The target is bacterio-opsin activator, a bacterial protein; the sequence used here may be a single domain of it.

Target sequence: MLKEAEVVEVDTEVIAQKVFLKSIELLGGLKQLTHYRSLTWLPALARAAYAVVLKEMFNKVDDEIAKELGITRQSVRNILQANPEYAKERIKRLRDFMEEEGKTLKGHTAGAIVKLAYSMIEKEA

The binder is a 66-residue minibinder with three helices.

Starting design: SREEELDRYEAIGKKIAKILYAQGIVDDFDEIKAAFKANLAKYMKPSPKDEQIIDGYAMDALEDLQ

In silico complex, binder last:
């Protein structure tokens, strides 16, 4: 007897988690994650994933996103104006950069990584 | 080599960011993009793909200055 498929409604959290995990894959996956000396950049990556999903799938405006994530409108725009090409060509450098000295991840850089991840998920869908 | 090109792009991006910051061009992204392109033309005429990389370096540096 086959189980019936569950009806699953689209949820911001579910999609943001997929984008976040794909971004982690771009940064070397779970194995590489254990080797980074500082993980202070994880909240920045999570905020970027959420911001991109809120904008691209739910058409939220910058002020709404900023309020929901508890960050400034400027930080939201830094994420959303990022160009995924900046991450695509630099992914190896980004892994090396983030492995050294506990570097922070700027909104523009986090946005570039997440937008690249988001585009890859869209192509897979 | 491509690594040498990326180093040059980073240096150019940082210089452009300092110029934009000094001019107060830090908030309106349409204004920032226009000023970025104008300043970039003084250094080089990269492919559209490479321009996007230099733009990334400039925006990161501009974020740092604020």
């Amino acid at each position: 007897m086959l189980k019936e498929a569950e009806v699953v409604e689209v949820d911001t959290e579910v999609i943001a988690q997929k984008v976040f995990l794909k971004s982690i894959e771009l940064l070397g996956g779970l194995k590489q994650l254990t080797h980074y000396r500082s993980l202070t950049w994880l909240p920045a990556l999570a905020r970027a994933a959420y911001a991109v999903v809120l904008k691209e799938m739910f058409n939220k405006v910058d002020d709404e996103i900023a309020k929901e994530l508890g960050i400034t409108r400027q930080s939201v725009r830094n994420i959303l104006q990022a160009n995924p090409e900046y991450a695509k060509e630099r992914i190896k450098r980004l892994r090396d950069f983030m492995e050294e000295e506990g570097k922070t991840l700027k909104g523009h850089t986090a946005g570039a990584i997440v937008k690249l991840a988001y585009s890859m998920i869209e192509k897979e869908a | 080599s491509r690594e040498e090109e990326l180093d040059r792009y980073e240096a150019i991006g940082k210089k452009i960011a300092k110029i934009l910051y000094a001019q107060g061009i830090v908030d309106d992204f349409d204004e920032i993009k226009a000023a970025f392109k104008a300043n970039l033309a003084k250094y080089m005429k990269p492919s559209p793909k490479d321009e996007q990389i230099i733009d990334g370096y400039a925006m990161d540096a501009l974020e740092d200055l604020q």

No laboratory affinity data support the binding outcomes below; they are predictions, and the structures are computed too.

In the starting model, helix 1 of the binder lies along target residues Glu89 and Arg93. Binder Arg2 and Asp7 form salt bridges with them, in that order, Glu3 makes a backbone hydrogen bond to Arg93, and Leu6 packs on Arg93. From helix 2, Phe29 packs on target Arg77 and Gln81. Helix 3 supplies the rest. Lys49, Gln52 and Ile53 sit along the target's Asn83, Glu85 and Glu89, Tyr57 and Asp60 meet Tyr86, and Met59, Glu63 and Asp64 reach the stretch from Lys106 to His108. Much of this surface is basic, and the binder answers it largely with acids.

Each mutant below is built on the best design so far, called the parent.

**Mutant 1: helix 1 beside Arg93**

The p.Glu3Ser/p.Leu6Arg/p.Glu10Lys mutant shows strongly reduced predicted binding to the target, and the parent stands. In the parent, Glu3 makes a backbone hydrogen bond to target Arg93, Leu6 packs on that residue, and Glu10 just reaches it. The mutant has no reliably modelled interface, so its new contacts cannot be read. A likely reason is charge: two new basic side chains face a basic target residue. The three mutations are not separated.

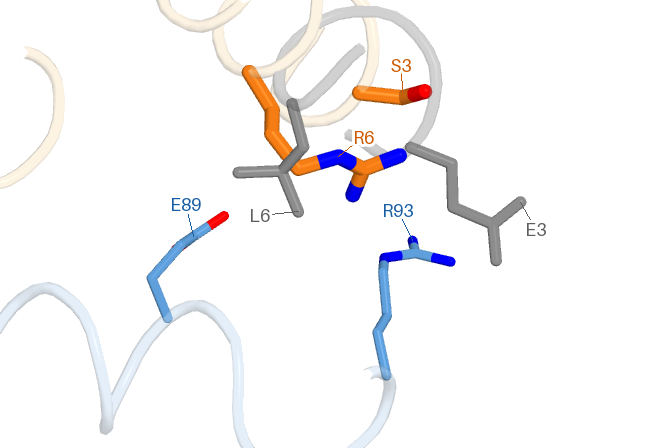
Close-up of p.Leu6Arg and p.Glu3Ser near target Glu89 and Arg93, with the old side chain gray, the new one orange and the target's residues blue. Here and below, any dashes link polar atoms that lie close in one sampled model; the text counts only contacts that most of the models share.

**Mutant 2: all along the contact face**

Applied to the parent, p.Glu10Gln/p.Phe29Asp/p.Ile53Leu/p.Asp60Thr is predicted to disfavor binding strongly, so none of it is kept. The parent's Phe29 packs on target Arg77 and Gln81, Ile53 packs on Glu89, and Asp60 hydrogen-bonds to Tyr86 and Thr109. The model does not place the mutant with any confidence. Small, charged Asp29 probably cannot replace the broad greasy face of Phe, though the other mutations may share the blame.

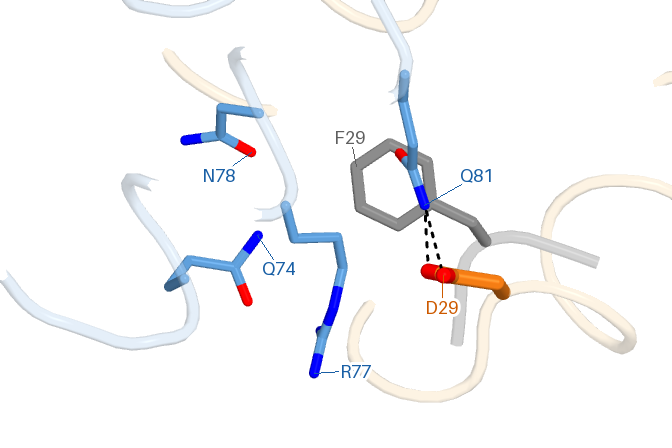
Close-up of p.Phe29Asp near target Gln74, Arg77, Asn78 and Gln81.

**Mutant 3: one residue on each helix**

Here is the call for p.Asp7His/p.Phe29Leu/p.Tyr57Leu: predicted binding is far down, and the parent is unchanged. Before mutation, Asp7 holds a salt bridge with target Arg93, Phe29 packs on Arg77 and Gln81, and Tyr57 packs on Tyr86 and Arg90 while hydrogen-bonding to Arg90. Afterwards the interface is too uncertain to describe. His7 lacks the negative charge of Asp, which plausibly costs the link to Arg93. The trial cannot say how much each mutation contributes.

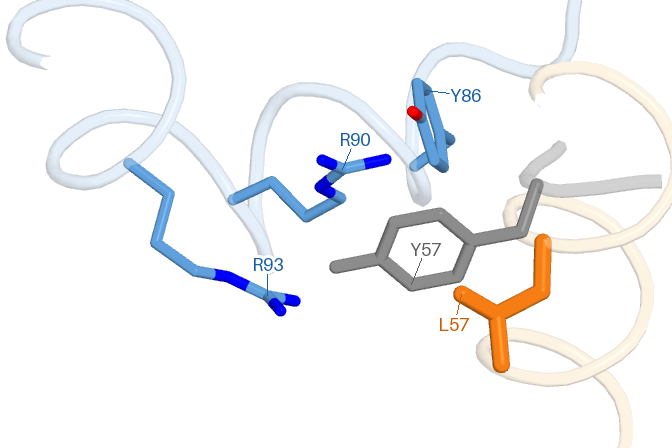
Close-up of p.Tyr57Leu near target Tyr86, Arg90 and Arg93.

**Mutant 4: Leu6 and two acids of helix 3**

For p.Leu6Ala/p.Asp60Ile/p.Asp64Asn against the target, the prediction is strongly unfavorable, and the parent stays. In the parent, Leu6 packs on target Arg93, Asp60 hydrogen-bonds to Tyr86 and Thr109, and Asp64 forms a salt bridge with Lys106. No dependable arrangement of the mutant emerges. Ala6 is smaller than Leu and probably covers less of Arg93, but the two changes on helix 3 could matter as much.

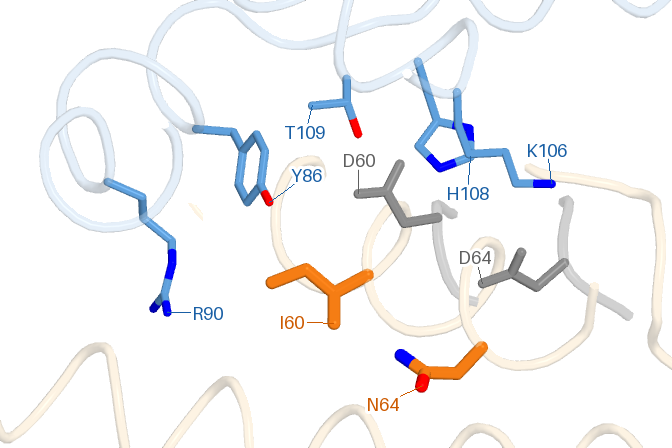
Close-up of p.Asp60Ile and p.Asp64Asn near target Tyr86, Arg90, Lys106, His108 and Thr109.

**Mutant 5: larger and reshaped greasy side chains**

Curator note: with p.Leu6Phe/p.Gln52Met/p.Ile53Leu/p.Ala58Val in place, the binder is predicted to bind the target better, and it becomes the new parent. Phe6 now packs on target Arg90 as well as Arg93. Met52 packs on Glu85, Tyr86 and Glu89, where Gln52 met Asn83 and Glu85. Leu53 adds Arg90 to the earlier contact with Glu89. Position 58 has no steady contact before or after. Elsewhere, Asp27 gains a salt bridge with Arg77, while Tyr57 no longer packs on Tyr86. The larger aromatic ring of Phe6 probably helps cover the two arginines. The gain belongs to the set, however, and p.Ile53Leu also appears in Mutant 2, which fares badly.

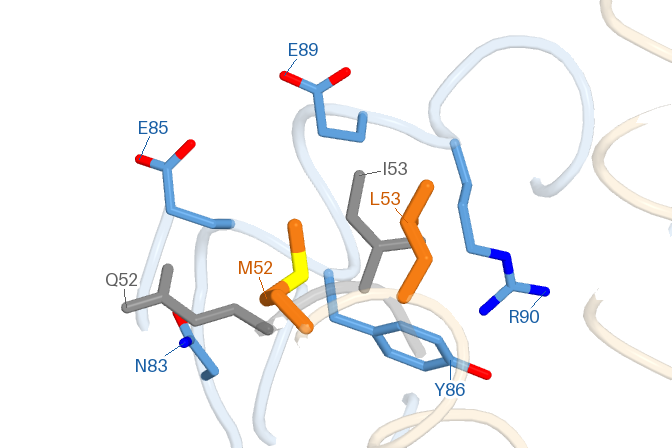
Close-up of p.Gln52Met and p.Ile53Leu near target Asn83, Glu85, Tyr86, Glu89 and Arg90.

**Mutant 6: Phe29 and the middle of helix 3**

The p.Phe29His/p.Leu53Ile/p.Asp55Lys/p.Asp60Glu mutant shows reduced predicted binding to the target, and the parent is retained. In that parent, Phe29 packs on target Arg77 and Gln81, Leu53 on Glu89 and Arg90, and Asp60 hydrogen-bonds to Tyr86, His108 and Thr109. Asp55 has no steady contact. The mutant's own contacts are not resolved. His29 is more polar than Phe and may pack less well, but p.Leu53Ile, which reverses an accepted mutation, is tested in the same set.

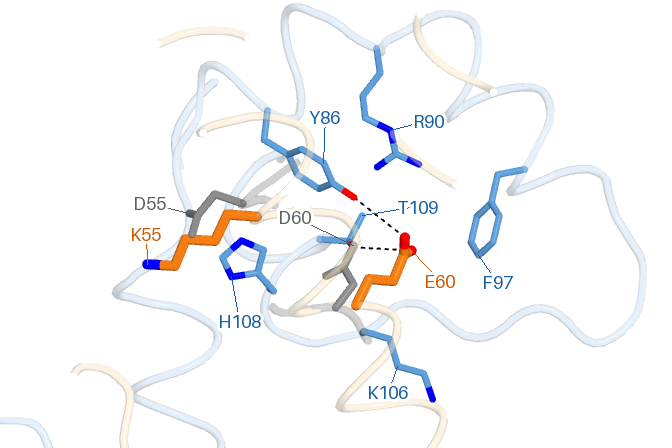
Close-up of p.Asp60Glu and p.Asp55Lys near target Tyr86, Arg90, Phe97, Lys106, His108 and Thr109.

**Mutant 7: Tyr57 and Asp60 change character**

Applied to the parent, p.Val26Thr/p.Tyr57Asp/p.Asp60Tyr is predicted to favor binding strongly, and all three mutations are carried forward. Tyr57, which packed on target Arg90 and hydrogen-bonded to Arg90 and Arg93, gives way to an Asp that forms a salt bridge with Arg90 and a hydrogen bond to Tyr86. Asp60 gives up its hydrogen bonds to Tyr86, His108 and Thr109. Its replacement, Tyr60, packs on Phe97 and Lys106 and hydrogen-bonds to the backbone of Thr104. Position 26, in the loop before helix 2, hardly matters to the contacts, and Asp27 loses its salt bridge with Arg77. The likely benefit is a better match: an acid by Arg90 and an aromatic ring by Phe97. Positions 57 and 60 change together, so their shares are unknown.

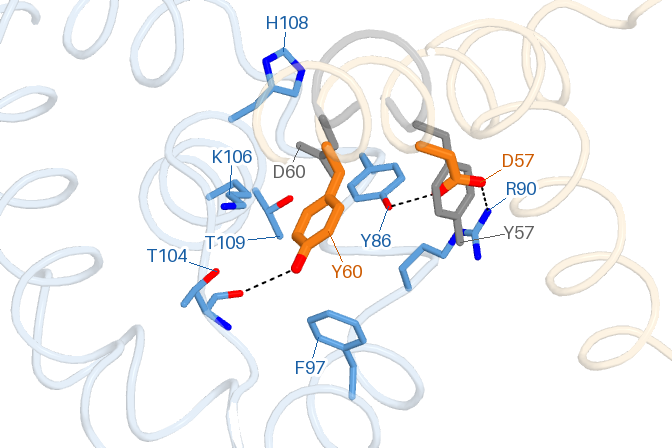
Close-up of p.Asp60Tyr and p.Tyr57Asp near target Tyr86, Arg90, Phe97, Thr104, Lys106, His108 and Thr109.

**Mutant 8: Tyr9, Met52 and Asp55**

Here is the call for p.Tyr9Trp/p.Met52Tyr/p.Asp55Gly: predicted binding is far down, and the parent holds. Position 9 only grazes target Arg90 with either residue. Tyr52 keeps the packing on Asn83 and Glu85 but loses Tyr86, which Met52 reached. Gly55 gives up a marginal touch on His108. Phe6 no longer packs on Arg93, though it gains a backbone hydrogen bond to Arg90. These are modest changes, and they do not explain so large a predicted loss.

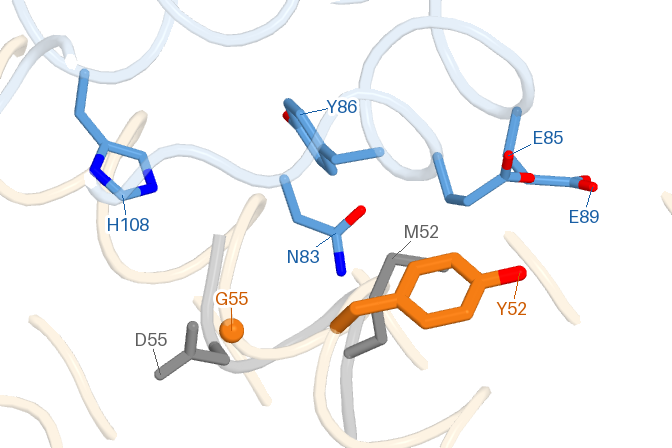
Close-up of p.Met52Tyr and p.Asp55Gly near target Asn83, Glu85, Tyr86, Glu89 and His108.

**Mutant 9: two residues on each outer helix**

For p.Tyr9Phe/p.Glu10Lys/p.Met59Leu/p.Glu63Leu against the target, the prediction is strongly unfavorable, and the parent remains. There, Glu10 forms salt bridges with target Arg90 and Arg93, Met59 packs on His108, and Glu63 hydrogen-bonds to Asn78 and to the backbone of Gly107 and His108. The mutant's binding mode is left unsettled. Leu63 has no polar group with which to make those hydrogen bonds, a probable cost, while Lys10 reverses a useful charge. The set does not rank the two.

**Mutant 10: the loop and the end of helix 3**

Curator note: with p.Asp27Pro/p.Met59Phe/p.Asp64Glu in place, the binder is predicted to bind the target much worse, and the parent is kept. Asp27 makes only marginal contact with target Gln74 and Arg77, Met59 packs on His108, and Asp64 forms a salt bridge with Lys106. The mutant yields no trustworthy interface. Glu64 retains the negative charge, so charge loss is not the answer there, and the parent's contacts do not show which mutation does the harm.

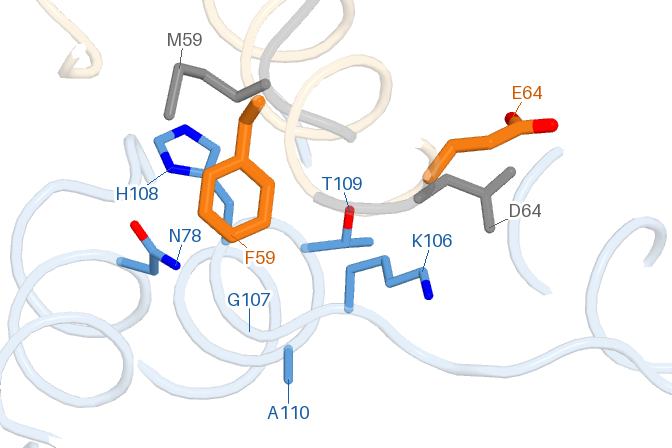
Close-up of p.Met59Phe and p.Asp64Glu, with the mutant laid onto the earlier design's pose, near target Asn78, Lys106, Gly107, His108, Thr109 and Ala110.

**Mutant 11: longer acids and a polar residue 53**

The p.Asp7Glu/p.Leu53Gln/p.Asp57Glu mutant shows strongly reduced predicted binding to the target, so the parent is unaltered. Asp7 pairs with target Arg93, Asp57 forms a salt bridge with Arg90 and a hydrogen bond to Tyr86, and Leu53 packs on Glu89 and Arg90. The mutant cannot be modelled securely. Both Glu residues keep the negative charge but are longer than Asp. Polar Gln53 is probably a poorer packing residue than Leu, yet the three effects remain entangled.

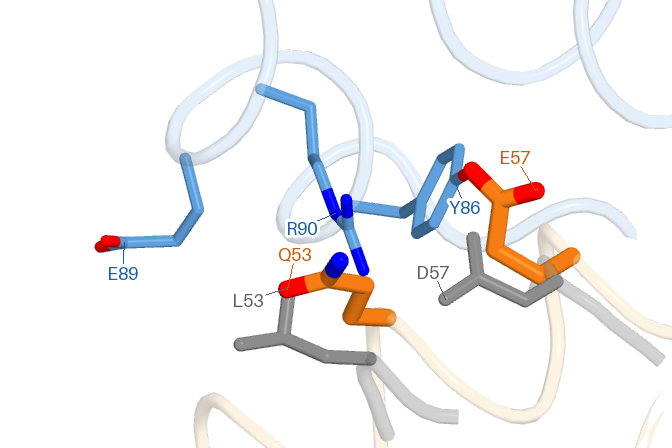
Close-up of p.Leu53Gln and p.Asp57Glu, with the mutant laid onto the earlier design's pose, near target Tyr86, Glu89 and Arg90.

**Mutant 12: positions at the margin**

Applied to the parent, p.Ile12Leu/p.Lys45Ser/p.Asp55Phe is predicted to favor binding, and the mutant becomes the parent. Position 12 in helix 1 and position 45 in the loop before helix 3 have no steady contact with the target before or after. Position 55 in helix 3 only brushes target His108, as Asp or as Phe. The visible gains lie elsewhere: Asp27 makes a backbone hydrogen bond to Asn78, and Leu53 also packs on Tyr86. How the mutations bring this about is not clear from the contacts.

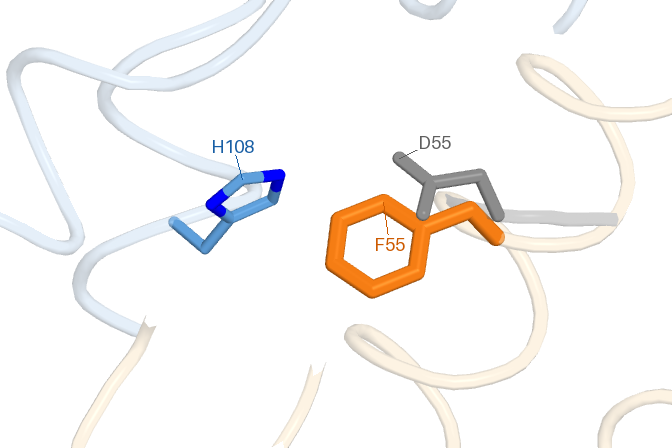
Close-up of p.Asp55Phe near target His108.

**Mutant 13: polar replacements at 10, 52 and 53**

Here is the call for p.Glu10Gln/p.Met52Asn/p.Leu53Glu: predicted binding is far down, and the parent stays in place. Its Glu10 packs on target Arg93 and Phe97 and forms a salt bridge with Arg93. Met52 packs on Asn83, Glu85 and Tyr86, and Leu53 on Tyr86, Glu89 and Arg90. The mutant's contacts remain undetermined. Putting polar side chains at both 52 and 53 probably weakens the packing around Tyr86, but the neutral Gln10 may also contribute.

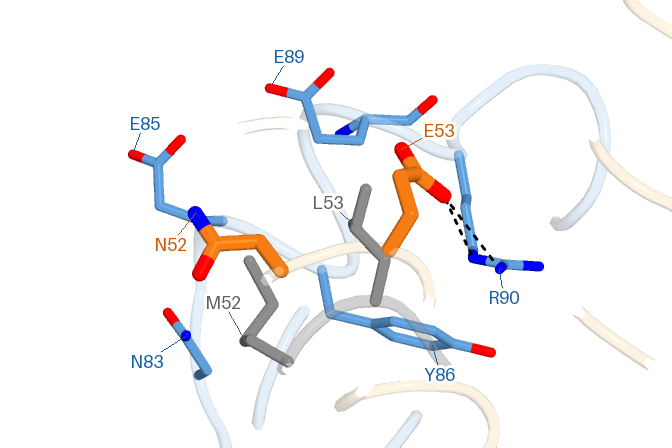
Close-up of p.Leu53Glu and p.Met52Asn near target Asn83, Glu85, Tyr86, Glu89 and Arg90.

**Mutant 14: Asp27, Lys49 and Phe55**

For p.Asp27Glu/p.Lys49Arg/p.Phe55Val against the target, the prediction is strongly unfavorable, and the parent survives. The backbone hydrogen bond at position 27 moves from target Asn78 to Gln74. Arg49 keeps the salt bridge with Glu89 but not the packing, and Val55 loses the slight touch on His108. Further losses appear at unmutated positions: Phe29 leaves Arg77, Leu53 leaves Tyr86, and Gly56 loses its backbone hydrogen bond to Tyr86. The smaller Val55 may offer less cover, but no single change accounts for the size of the drop.

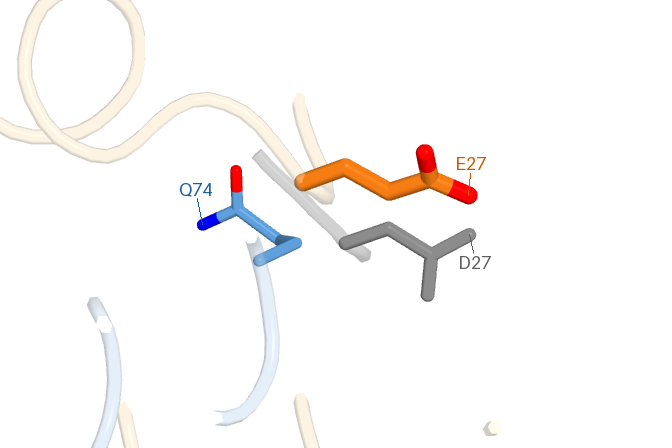
Close-up of p.Asp27Glu near target Gln74.

**Mutant 15: acids removed at both ends**

Curator note: with p.Glu10Leu/p.Glu63Asn/p.Asp64Ala/p.Gln66Lys in place, the binder is predicted to bind the target worse, and the parent is retained. Leu10 still packs on target Phe97 but loses the salt bridge with Arg93. Asn63 keeps contact with Lys106 but gives up the hydrogen bonds to His108 and Thr109. Ala64 loses both packing and salt bridge at Lys103, and position 66 matters little. Phe55 now packs on His108, which does not make up the difference. The likely reason is charge, since three acids disappear from a basic surface, though their shares are not separated.

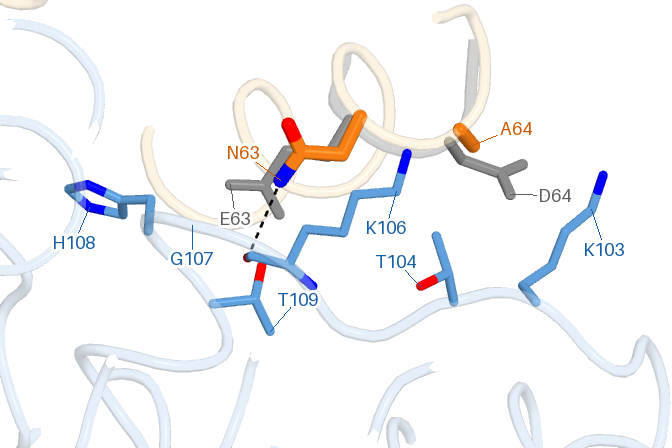
Close-up of p.Glu63Asn and p.Asp64Ala near target Lys103, Thr104, Lys106, Gly107, His108 and Thr109.

**Mutant 16: Asp27, Phe29 and Leu53**

The p.Asp27Pro/p.Phe29Tyr/p.Leu53Val mutant shows strongly reduced predicted binding to the target, and the parent stands. In the parent, Asp27 makes a backbone hydrogen bond to target Asn78, Phe29 packs on Arg77, Gln81 and His108, and Leu53 packs on Tyr86, Glu89 and Arg90. The model is unsure how the mutant sits. Val53 is smaller than Leu and probably fills less of its site, while Tyr29 adds a polar group to a packing residue. Which one weighs most is open.

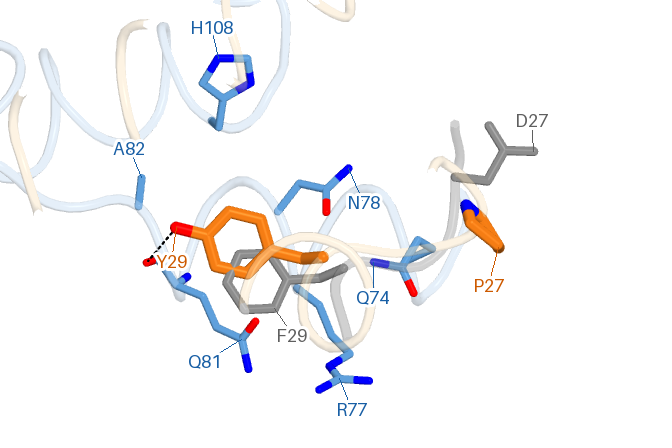
Close-up of p.Phe29Tyr and p.Asp27Pro near target Gln74, Arg77, Asn78, Gln81, Ala82 and His108.

**Mutant 17: Asp27, Lys49 and Asp64**

Applied to the parent, p.Asp27Gln/p.Lys49His/p.Asp64Trp is predicted to be about binding-neutral, and the parent is not replaced. Gln27 keeps the backbone hydrogen bond to target Asn78. His49 loses the salt bridge with Glu89 but packs on both Glu85 and Glu89. Trp64 loses the salt bridge with Lys103 yet still packs on it. Glu63 gains hydrogen bonds to the backbone of Lys106 and Thr109 while losing its packing on His108. The large aromatic face of Trp may offset the missing charge, so Asp64 is not the only workable choice.

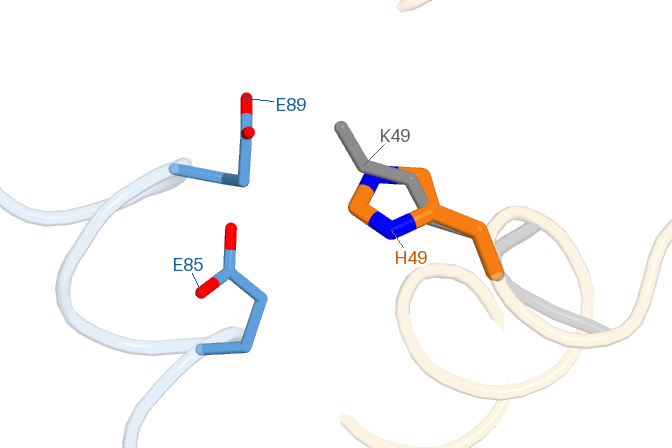
Close-up of p.Lys49His near target Glu85 and Glu89.

**Mutant 18: the loop and the core of helix 3**

Here is the call for p.Asp27Gly/p.Gly56Asn/p.Asp57Glu/p.Tyr60Leu: predicted binding is far down, and the parent remains. The binder shifts on the target. Gly27 loses the backbone hydrogen bond to Asn78, and Asn56 packs on Tyr86 instead of making a backbone hydrogen bond to it. Glu57 keeps both the salt bridge with Arg90 and the hydrogen bond to Tyr86. Leu60 leaves Leu94, Phe97, Lys103 and Thr109 for Tyr86, Lys106 and His108, and Asp7 loses its salt bridge with Arg93. Leu lacks both the ring and the polar group of Tyr, a probable part of the loss.

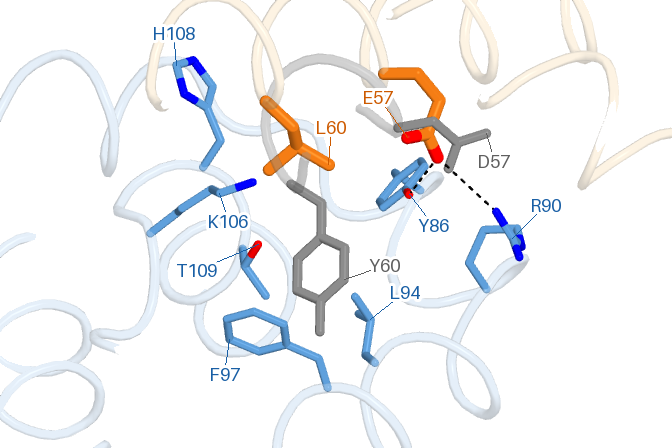
Close-up of p.Tyr60Leu and p.Asp57Glu near target Tyr86, Arg90, Leu94, Phe97, Lys106, His108 and Thr109.

**Mutant 19: Phe6, Leu53 and Glu63**

For p.Phe6Gly/p.Leu53Phe/p.Glu63Leu against the target, the prediction is strongly unfavorable, and the parent is kept. Its Phe6 packs on target Arg90 and Arg93, Leu53 on Tyr86, Glu89 and Arg90, and Glu63 hydrogen-bonds to His108 and Thr109. No settled interface is modelled for the mutant. Gly6 has no side chain to lay over the arginines, a likely cost, but the bulkier Phe53 and the nonpolar Leu63 are changed with it.

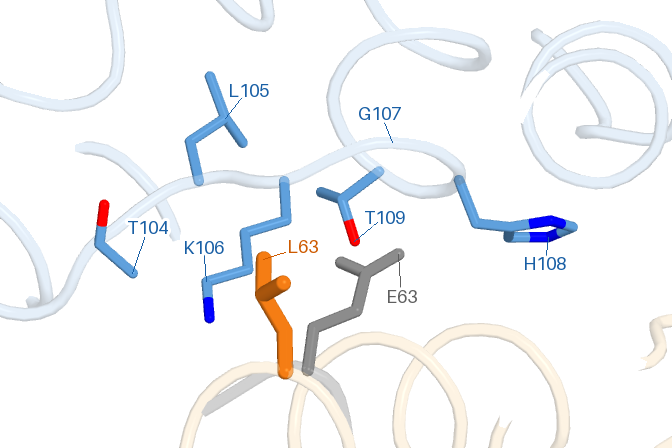
Close-up of p.Glu63Leu, with the mutant laid onto the earlier design's pose, near target Thr104, Leu105, Lys106, Gly107, His108 and Thr109.

**The best design and what the target wants**

The best design overall is Mutant 12, which also carries the mutations of Mutants 5 and 7. It is predicted to bind far better than the starting design, and its modelled interface is confident.

Final design: SREEEFDRYEALGKKIAKILYAQGITDDFDEIKAAFKANLAKYMSPSPKDEMLIFGDVMYALEDLQ

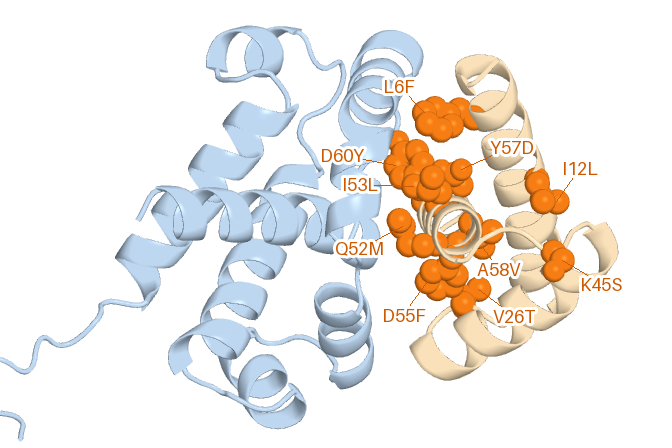
The whole final complex, with the target pale blue, the binder pale orange and the side chains that differ from the start shown as orange spheres.

The predictions favor a binder that meets this target's basic helix with acids and aromatic or greasy side chains. On helix 1, Asp7 and Glu10 pair with target Arg93, and every replacement tried at either position belongs to a losing set. Between them, Phe6 packs on Arg90 and Arg93. Arg, Ala and Gly at position 6 all occur in mutants that fare worse.

On helix 2, position 29 appears to want Phe, against Arg77, Gln81 and His108. Asp, Leu, His and Tyr all appear only in losing sets, though never alone.

On helix 3, Met52 and Leu53 pack around Tyr86, and the predictions give no support to polar residues there. Asp57 suits Arg90. Glu57 can make the same contacts, yet both mutants carrying it lose. Tyr60 reaches Phe97 and the backbone of Thr104, which Leu60 does not. Met59 packs on His108, and neither Leu nor Phe improves on it in the sets tested. Glu63 is best left as an acid that can hydrogen-bond around His108 and Thr109, since Leu and Asn both come with losses.

Some positions look more tolerant. Gln27, His49 and Trp64 together leave predicted binding about level, so the salt bridges at 49 and 64 seem replaceable by packing. That freedom has limits: Ala64 loses contact with Lys103, and Pro, Gly and Glu at position 27 all sit in losing mutants.

The main things to avoid are basic side chains facing Arg90 and Arg93, the loss of several acids at once, and small or polar substitutes at the packing positions. Because mutations are always tested in groups, these remain preferences of the predictions, not proven rules for single residues.